Researcher: The binder, an antibody Fv, covers a surface of loops, strands and helices on a DUF3718 domain-containing protein from Pseudomonadota.

Target: MVKIIGAALSLVFSIGAQASEFNWGELKRERIELELPLLTIQGSKGLLACAYVDVKTCEKTGEACAIVSGVKTHDDMLQRPVTQVSKAARQLGVETGMSGAQALHILR

Starting binder: VH: EVQLVESGGDLVKPGGSLKLSCAASGFTFSKYAMSWVRQTPDKRLEWVATILSDSGFKYYPDSVKGRFTISRDNAKNTLYLQMSSLKSEDSAMYYCARMRLTDDNGSEYWGQGTLVTVSA VL: DIVMTQSPSSLTVTAGEKVTMSCTSSQSLDDILDGSLFLTWYQQKPGQPPKVLIYWASTRDSGVPDRFTGSGSGTDFTLTISSVQAEDLAVYYCQNNDPMAPTFGGGTKLELK

The predicted pose of the binder on its target:
Amino acid sequence: MVKIIGAALSLVFSIGAQASEFNWGELKRERIELELPLLTIQGSKGLLACAYVDVKTCEKTGEACAIVSGVKTHDDMLQRPVTQVSKAARQLGVETGMSGAQALHILR
Amino acid sequence: EVQLVESGGDLVKPGGSLKLSCAASGFTFSKYAMSWVRQTPDKRLEWVATILSDSGFKYYPDSVKGRFTISRDNAKNTLYLQMSSLKSEDSAMYYCARMRLTDDNGSEYWGQGTLVTVSA
Amino acid sequence: DIVMTQSPSSLTVTAGEKVTMSCTSSQSLDDILDGSLFLTWYQQKPGQPPKVLIYWASTRDSGVPDRFTGSGSGTDFTLTISSVQAEDLAVYYCQNNDPMAPTFGGGTKLELK
């Protein structure tokens, strides 16, 4: 019965939705333990990285890179604003000032 | 020319609510992070809230967390601050500010402010 | 939160004098990875909103006269006005400008004798 199925989905959604987390999907997260963690999140179209990665290098390779700073975890990268964007990433629609999460949405 | 015009400041009683607005013009509003900063009667400046250009992330100090909500409508070029459970220490001039996050951004710019007075 | 401490709280000077005021942060404001210095100086004249003078510790905002100089790094920062003019009468604030948790100093009031 459609009514019963719809009610069950609504109840599960109400309970489960309050515990939502960022969906990493096929994003590839890497961490290298240095004095500060070297953090990258690679999507199919490009890279969100911490400031160990120089955007000028991405310009030379033609890669789509977006840079965030002040991050210690991949979760931090979601909420920090993008401060630098390579030309290739800008062509995909990544802009400075957007959240890392929004940049990943474009780059994934 | 860049303009930020705050409105909605008023006299309210403790426990009350207000919604402040900030009308933006003269720049591409949707490309800038925005903030609210207040100046209390003793001239102290206190940051109140930040919102990134995508509205997905909002940041607050502990003093207002849970009571204040920053929001934006990029289609209307308007920034908002919903304030609830107001206290006397929330009395201040509230400024809307356009933030500079990168060299590519234009200058940081502050509006003229709107006055909020919380008094019994 | 990063605590910003300004000194002195007020200065009274004669026009043409050199003025130096300090701002100290409870933690370093250097971004080690990209070399940024997250320190902004504001000027607030009576009846006006604050206006940016210096961002990233030492970069003058557009239209700011070159008599204003910001310097310092780490936890210790200085604003210098090389020859004070009457229009410089204001309160000066420093700020840790982290967009996610900015904090302000208490201000230095500059008065003319």

Modeller: Structures and outcomes here are all computed, not measured. H: and L: mark heavy and light chain residues, numbered sequentially rather than by an antibody scheme; unprefixed residues are the target's. CDR-H2 lies over L78 to P81 and G97 to Q102, CDR-H3 reaches T83, R90 and T96, and the light chain meets L36, A51, Y52, S69 and R80. Each step is compared with the baseline, the best design so far.

Researcher: Would H:K31H/L:M100W be a step backward?

Modeller: Yes, predicted binding worsens. In CDR-H1, H:K31 grazes E95 and T96, while in CDR-L3, L:M100 rests against Q79 and R80. The variant has no reliable placement, so its contacts are unknown. Rigid tryptophan may fit poorly where methionine can bend.

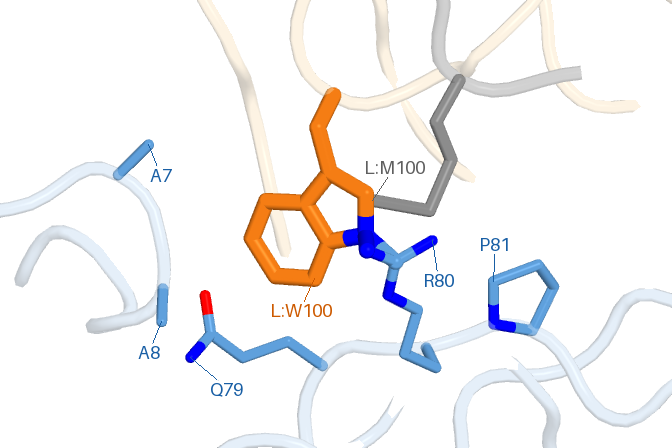
L:M100W near Q79, R80 and P81, with the old side chain gray, the new one orange and target residues blue. The close-ups each come from a single predicted structure, whose polar contacts are dashed; some don't hold up in repeat predictions, and the text doesn't count them.

Researcher: If I introduce H:L52V/H:F57S/L:L33V, does binding go down?

Modeller: Yes, it is predicted to drop. In CDR-H2, H:V52 keeps leucine's contact with P81 and S99 and adds M98. H:S57 hydrogen-bonds to the Q79 backbone but gives up the ring's packing across L78, Q79, S99 and A101. In CDR-L1, L:V33 keeps A51 and Y52 but loses L36. New backbone bonds from H:S53 apparently cannot offset the lost packing and a lost H:D54 bond to S99.

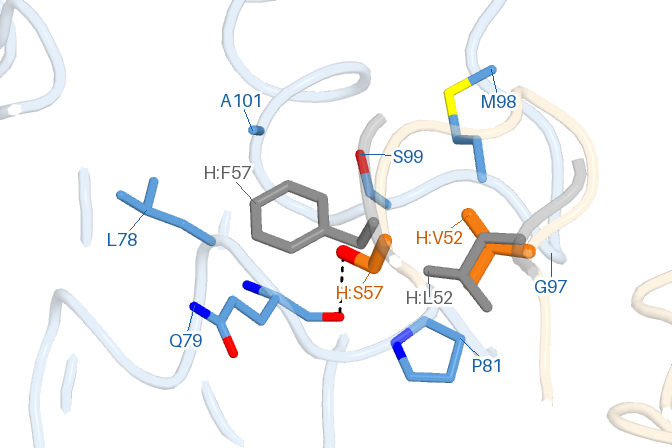
H:F57S/H:L52V with L78, Q79, P81, S99 and A101.

Researcher: Is H:L52G/H:F57M a gain or a loss?

Modeller: Seemingly a loss, by the prediction, and the complex is too uncertain to read. Removing the leucine against P81 and the neighbouring ring probably hollows out the hydrophobic face of CDR-H2.

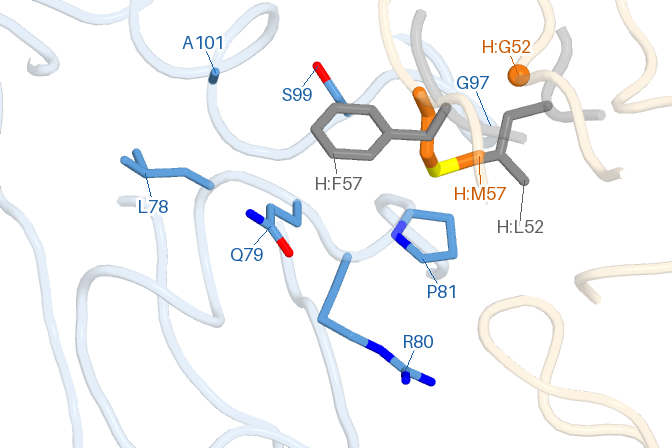
H:F57M/H:L52G with L78, Q79, P81 and S99.

Researcher: Would H:G56L/H:T102S set the binder back?

Modeller: No, it is a predicted step forward and becomes the baseline. H:G56 has no lasting contact, whereas leucine reaches V12 and Q102. In CDR-H3, H:S102 touches T83 and T96 as threonine does. H:S53 gains backbone bonds to G97 and M98, and H:D54 meets M98. The added leucine surface may help, though neither change is isolated.

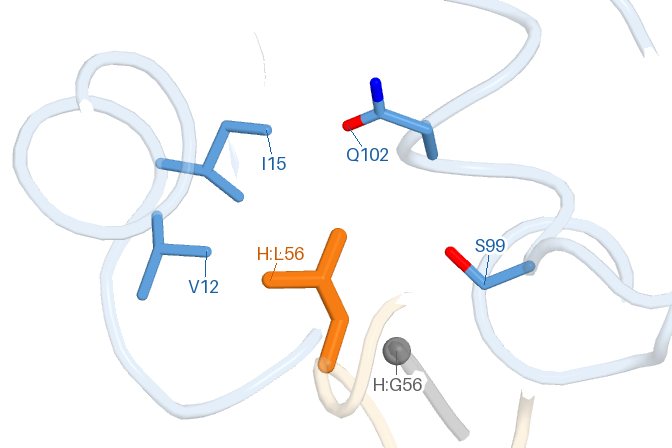
H:G56L with V12, I15, S99 and Q102.

Researcher: With H:Y59N/H:D104L, does binding go down?

Modeller: Yes, the predicted drop is large, with no dependable pose. In the baseline, H:Y59 hydrogen-bonds to the Q79 backbone and H:D104 forms a salt bridge with R90. Asparagine is probably too short for the first job, and leucine lacks the charge for the second.

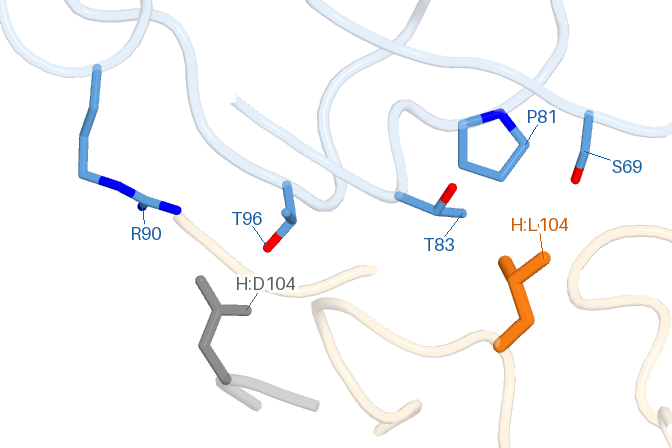
H:D104L, overlaid on the baseline pose, with T83, R90 and T96.

Researcher: Is H:F57L/L:D34S a gain or a loss?

Modeller: Seemingly a loss in the model. H:L57 keeps Q79 and S99 but misses L78 and A101, suggesting that the ring's breadth matters beyond being hydrophobic. L:S34 skims A51 and S69 like the aspartate, but not Q84. The binder also shifts, and L:M100 leaves Q79.

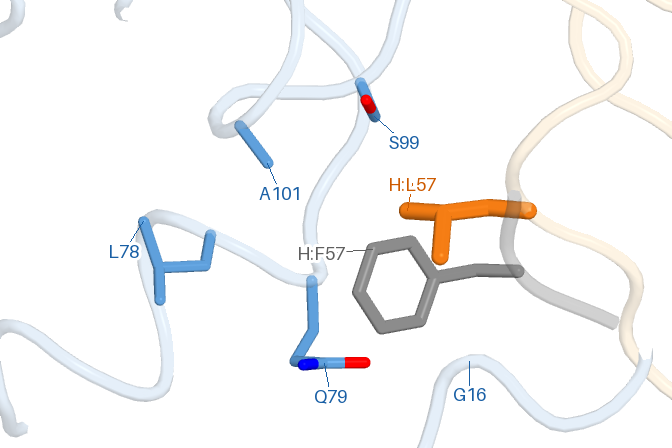
H:F57L with L78, Q79, S99 and A101.

Researcher: Would H:D54N/H:L101Y be a step backward?

Modeller: Yes, predicted binding worsens sharply, and the variant cannot be placed with confidence. H:D54 hydrogen-bonds to S99, including its backbone, and H:L101 leans on P81. Asparagine swaps an acceptor oxygen for a donor group, and tyrosine needs more room; either could upset the fit.

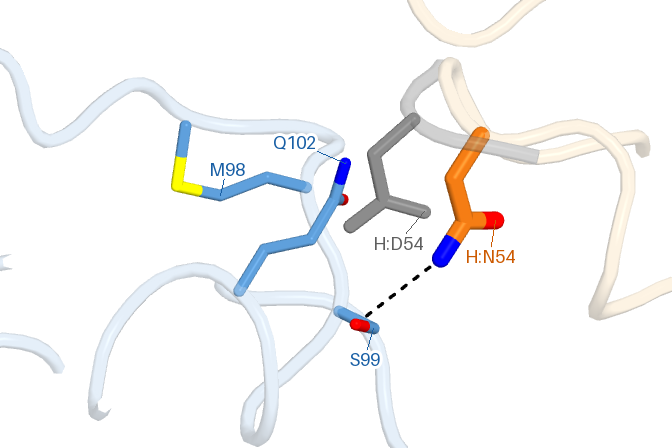
H:D54N with M98, S99 and Q102.

Researcher: If I introduce H:L52F/L:D98T, does binding fall?

Modeller: Yes, steeply in the prediction, leaving no trustworthy pose. Threonine cannot reproduce the salt bridge from L:D98 to R80, and phenylalanine may crowd the space leucine fills against P81 and S99.

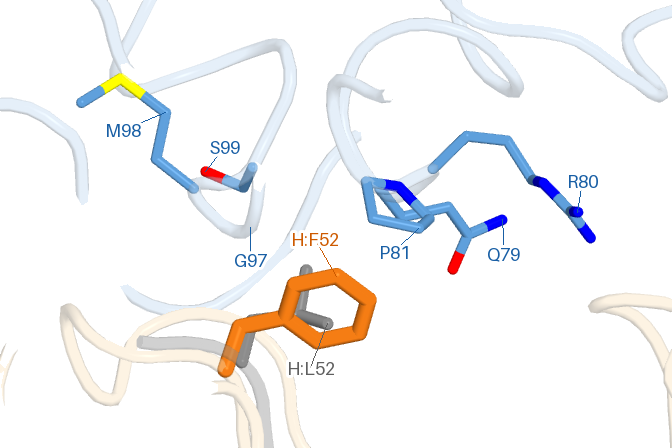
H:L52F, overlaid on the baseline pose, with P81, G97 and S99.

Researcher: Is L:I32P/L:F38Y a gain or a loss?

Modeller: Seemingly a gain in the model, so both are carried forward. L:P32 sits against L36 as isoleucine does, L:Y38 stays at the fringe of S69, and L:D31 loses its hydrogen bond to S69. The contacts don't explain the gain, although proline may stiffen CDR-L1.

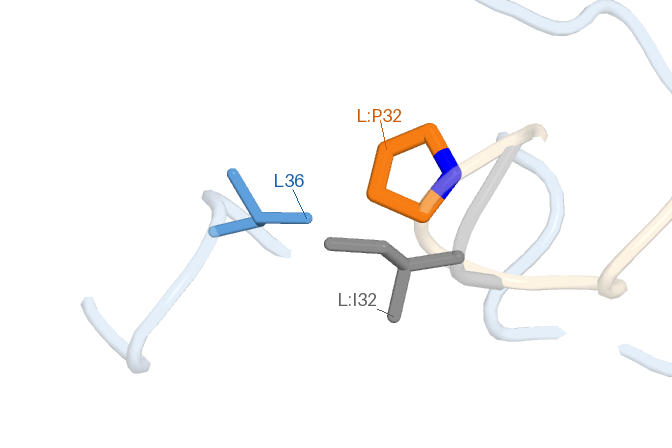
L:I32P beside L36.

Researcher: Would H:A33V/H:N105Q be a step backward?

Modeller: No, a predicted step forward, and the new baseline. In CDR-H1, valine settles against G97, which alanine only brushes; a target glycine leaves room for such a branch. In CDR-H3, H:Q105 trades asparagine's hydrogen bond to T96 for packing, and H:L101 takes over T96 from H:S102. A snugger fit around this target loop is a plausible reason.

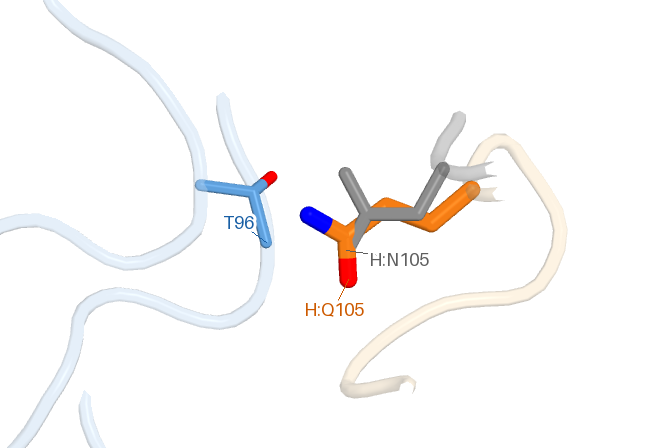
H:N105Q beside T96.

Researcher: With H:Y59L/H:S102Y, does binding go down?

Modeller: Yes, it is predicted to drop heavily. H:L59 has no hydroxyl for the Q79 backbone and loses steady contact. H:Y102 presses on T83, which serine only skims, but the H:D104 bridge to R90 disappears. H:L101 and H:Q105 stop packing against T96, though H:Q105 now hydrogen-bonds there. The bulky ring may be displacing CDR-H3.

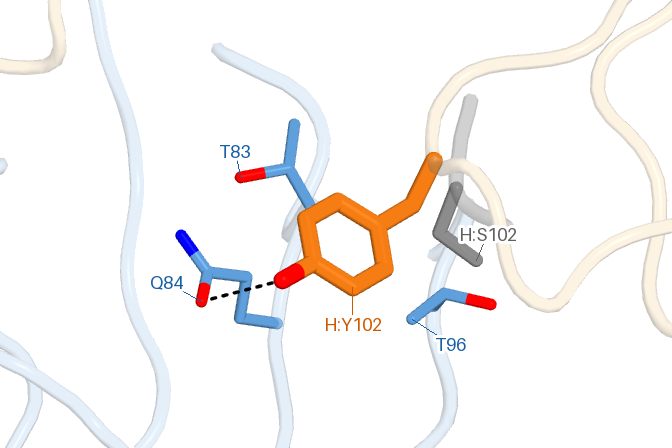
H:S102Y with T83, Q84 and T96.

Researcher: Is H:S55G/H:K58N/L:S36K a gain or a loss?

Modeller: Seemingly a gain in the model, and all three join the baseline. None of the new residues holds a contact, and of the old ones only H:K58 grazes the target, at I15. Elsewhere, H:S53 closes onto G97 and L:D34 hydrogen-bonds to S69, so the benefit may come indirectly, through the shapes of CDR-H2 and CDR-L1.

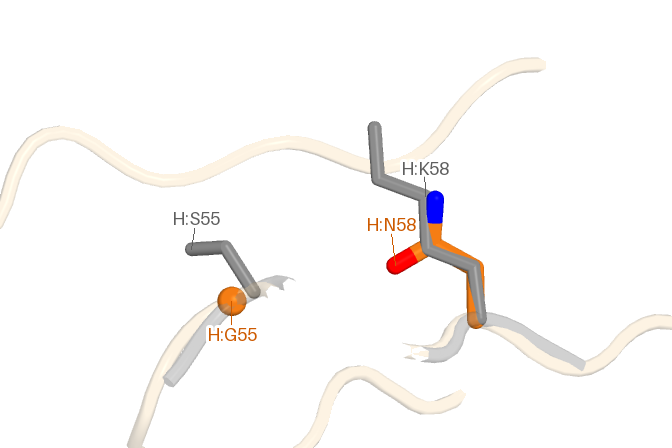
H:K58N/H:S55G, with the old binder overlaid on the new pose and no target residue near enough to draw.

Researcher: Would H:D104N/L:D34N be a step backward?

Modeller: Yes, predicted binding worsens. H:N104 loses the R90 salt bridge and merely brushes T83, L:N34 loses the hydrogen bond to S69, and H:Q105 comes off T96. Both amides keep roughly aspartate's shape, which points to charge or acceptor chemistry at one or both sites.

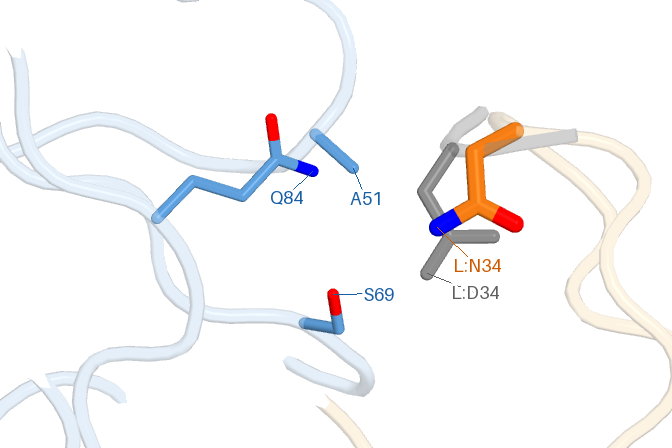
L:D34N with A51, S69 and Q84.

Researcher: If I introduce H:L52N/L:M100E, does binding go down?

Modeller: Yes, the predicted fall is large, and the placement becomes unreliable. Both original side chains lie against P81, with L:M100 also along R80. Polar groups probably suit the proline's nonpolar ring poorly, even with an arginine nearby for glutamate.

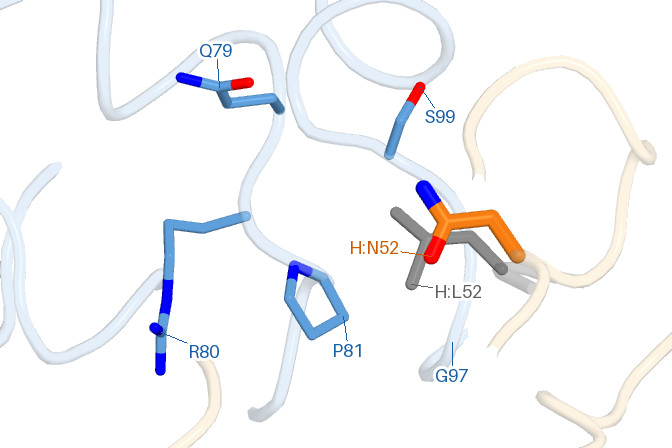
H:L52N, overlaid on the baseline pose, with R80, P81 and S99.

Researcher: Is H:L56F/L:D31G/L:L33A a gain or a loss?

Modeller: Seemingly a large loss in the model. H:F56 meets F13 and Q102, where leucine by now makes only glancing contacts. However, L:A33 keeps just A51, giving up L36 and Y52, and L:G31 loses a light touch on S69 and G70. Also gone are the H:K31 salt bridge to E95, the H:F57 contact with A101 and the L:D34 bond to S69. Uncovering the hydrophobic patch under CDR-L1 likely contributes.

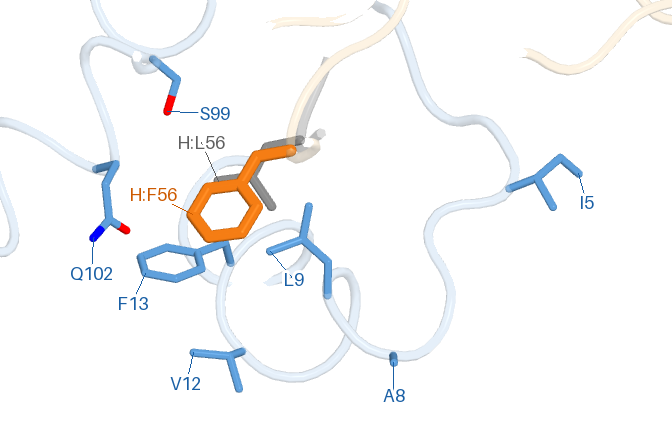
H:L56F with V12, F13 and Q102.

Researcher: Would H:D104P/H:Q105R set the binder back?

Modeller: Yes, predicted binding worsens. Neither new residue holds on to the target, so the R90 bridge and glutamine's contact with T96 vanish, as does the L:D34 bond to S69. H:L101 gains G97 and H:S102 regains T96, apparently too little to compensate.

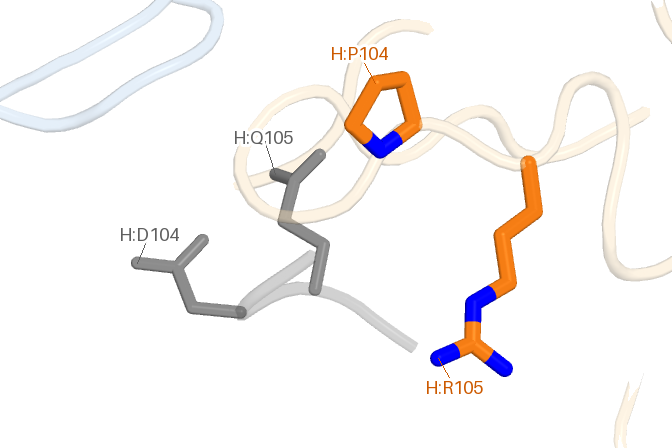
H:D104P/H:Q105R, with the old binder overlaid on the new pose and no target residue near enough to draw.

Researcher: With H:L52G/H:D104E, does binding go down?

Modeller: Yes, it is predicted to drop sharply. Glutamate preserves the R90 bridge, but H:G52 abandons P81 and S99 and only grazes G97. H:D54 also leaves M98, and H:Q105 leaves T96. The missing leucine is the likelier cause, though the longer acid could also disturb CDR-H3.

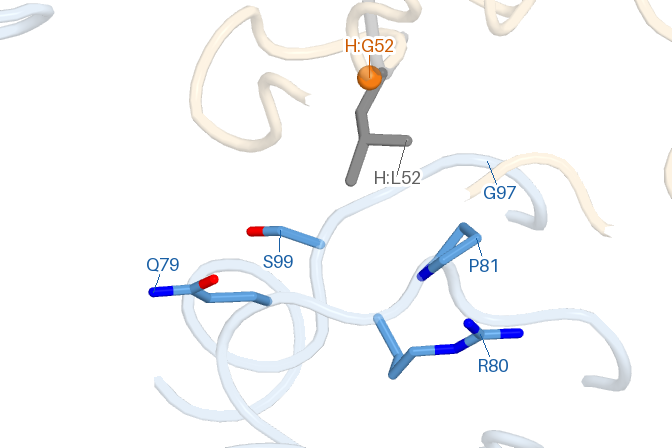
H:L52G with P81, G97 and S99.

Researcher: Which design comes out best overall?

Modeller: The one carrying H:A33V/H:S55G/H:G56L/H:K58N/H:T102S/H:N105Q and L:I32P/L:S36K/L:F38Y. It is predicted to bind far better than the start, with a confidently modelled interface.

Final binder: VH: EVQLVESGGDLVKPGGSLKLSCAASGFTFSKYVMSWVRQTPDKRLEWVATILSDGLFNYYPDSVKGRFTISRDNAKNTLYLQMSSLKSEDSAMYYCARMRLSDDQGSEYWGQGTLVTVSA VL: DIVMTQSPSSLTVTAGEKVTMSCTSSQSLDDPLDGKLYLTWYQQKPGQPPKVLIYWASTRDSGVPDRFTGSGSGTDFTLTISSVQAEDLAVYYCQNNDPMAPTFGGGTKLELK

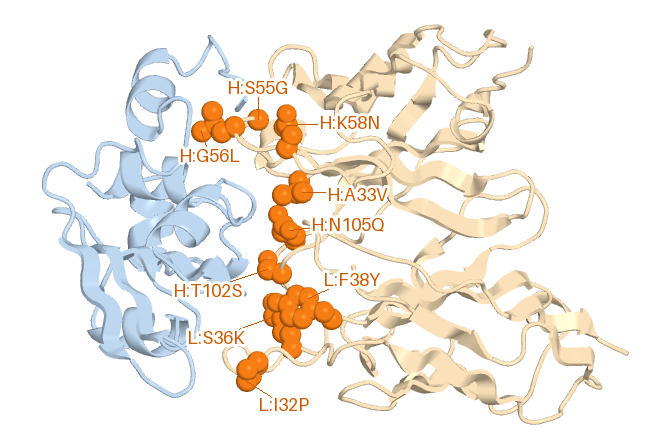
The whole final complex, with the target pale blue, the binder pale orange and side chains that differ from the start as orange spheres.

Researcher: What does this target want from a binder?

Modeller: The predictions favor a hydrophobic centre with polar anchors around it. Leucines at H:52 and H:101 and methionine at L:100 gather around P81, a broad ring at H:57 spans L78 to A101, and leucine at L:33 covers L36, A51 and Y52. Acids at H:104 and L:98 pair with R90 and R80, and H:K31 pairs with E95. Hydrogen bonds come from H:S53 and H:D54 along G97 to S99, H:Y59 at the Q79 backbone, and L:D34 at S69.

Because changes come in groups, individual credit remains an inference. Still, the predictions favor modest adjustments around that core, such as H:V33 against G97, H:Q105 against T96 and loop changes outside direct contact. They disfavor shrinking H:L52, H:F57 or L:L33, placing polar groups or bulky rings against P81, replacing H:Y59, and neutralizing the acids that anchor the interface.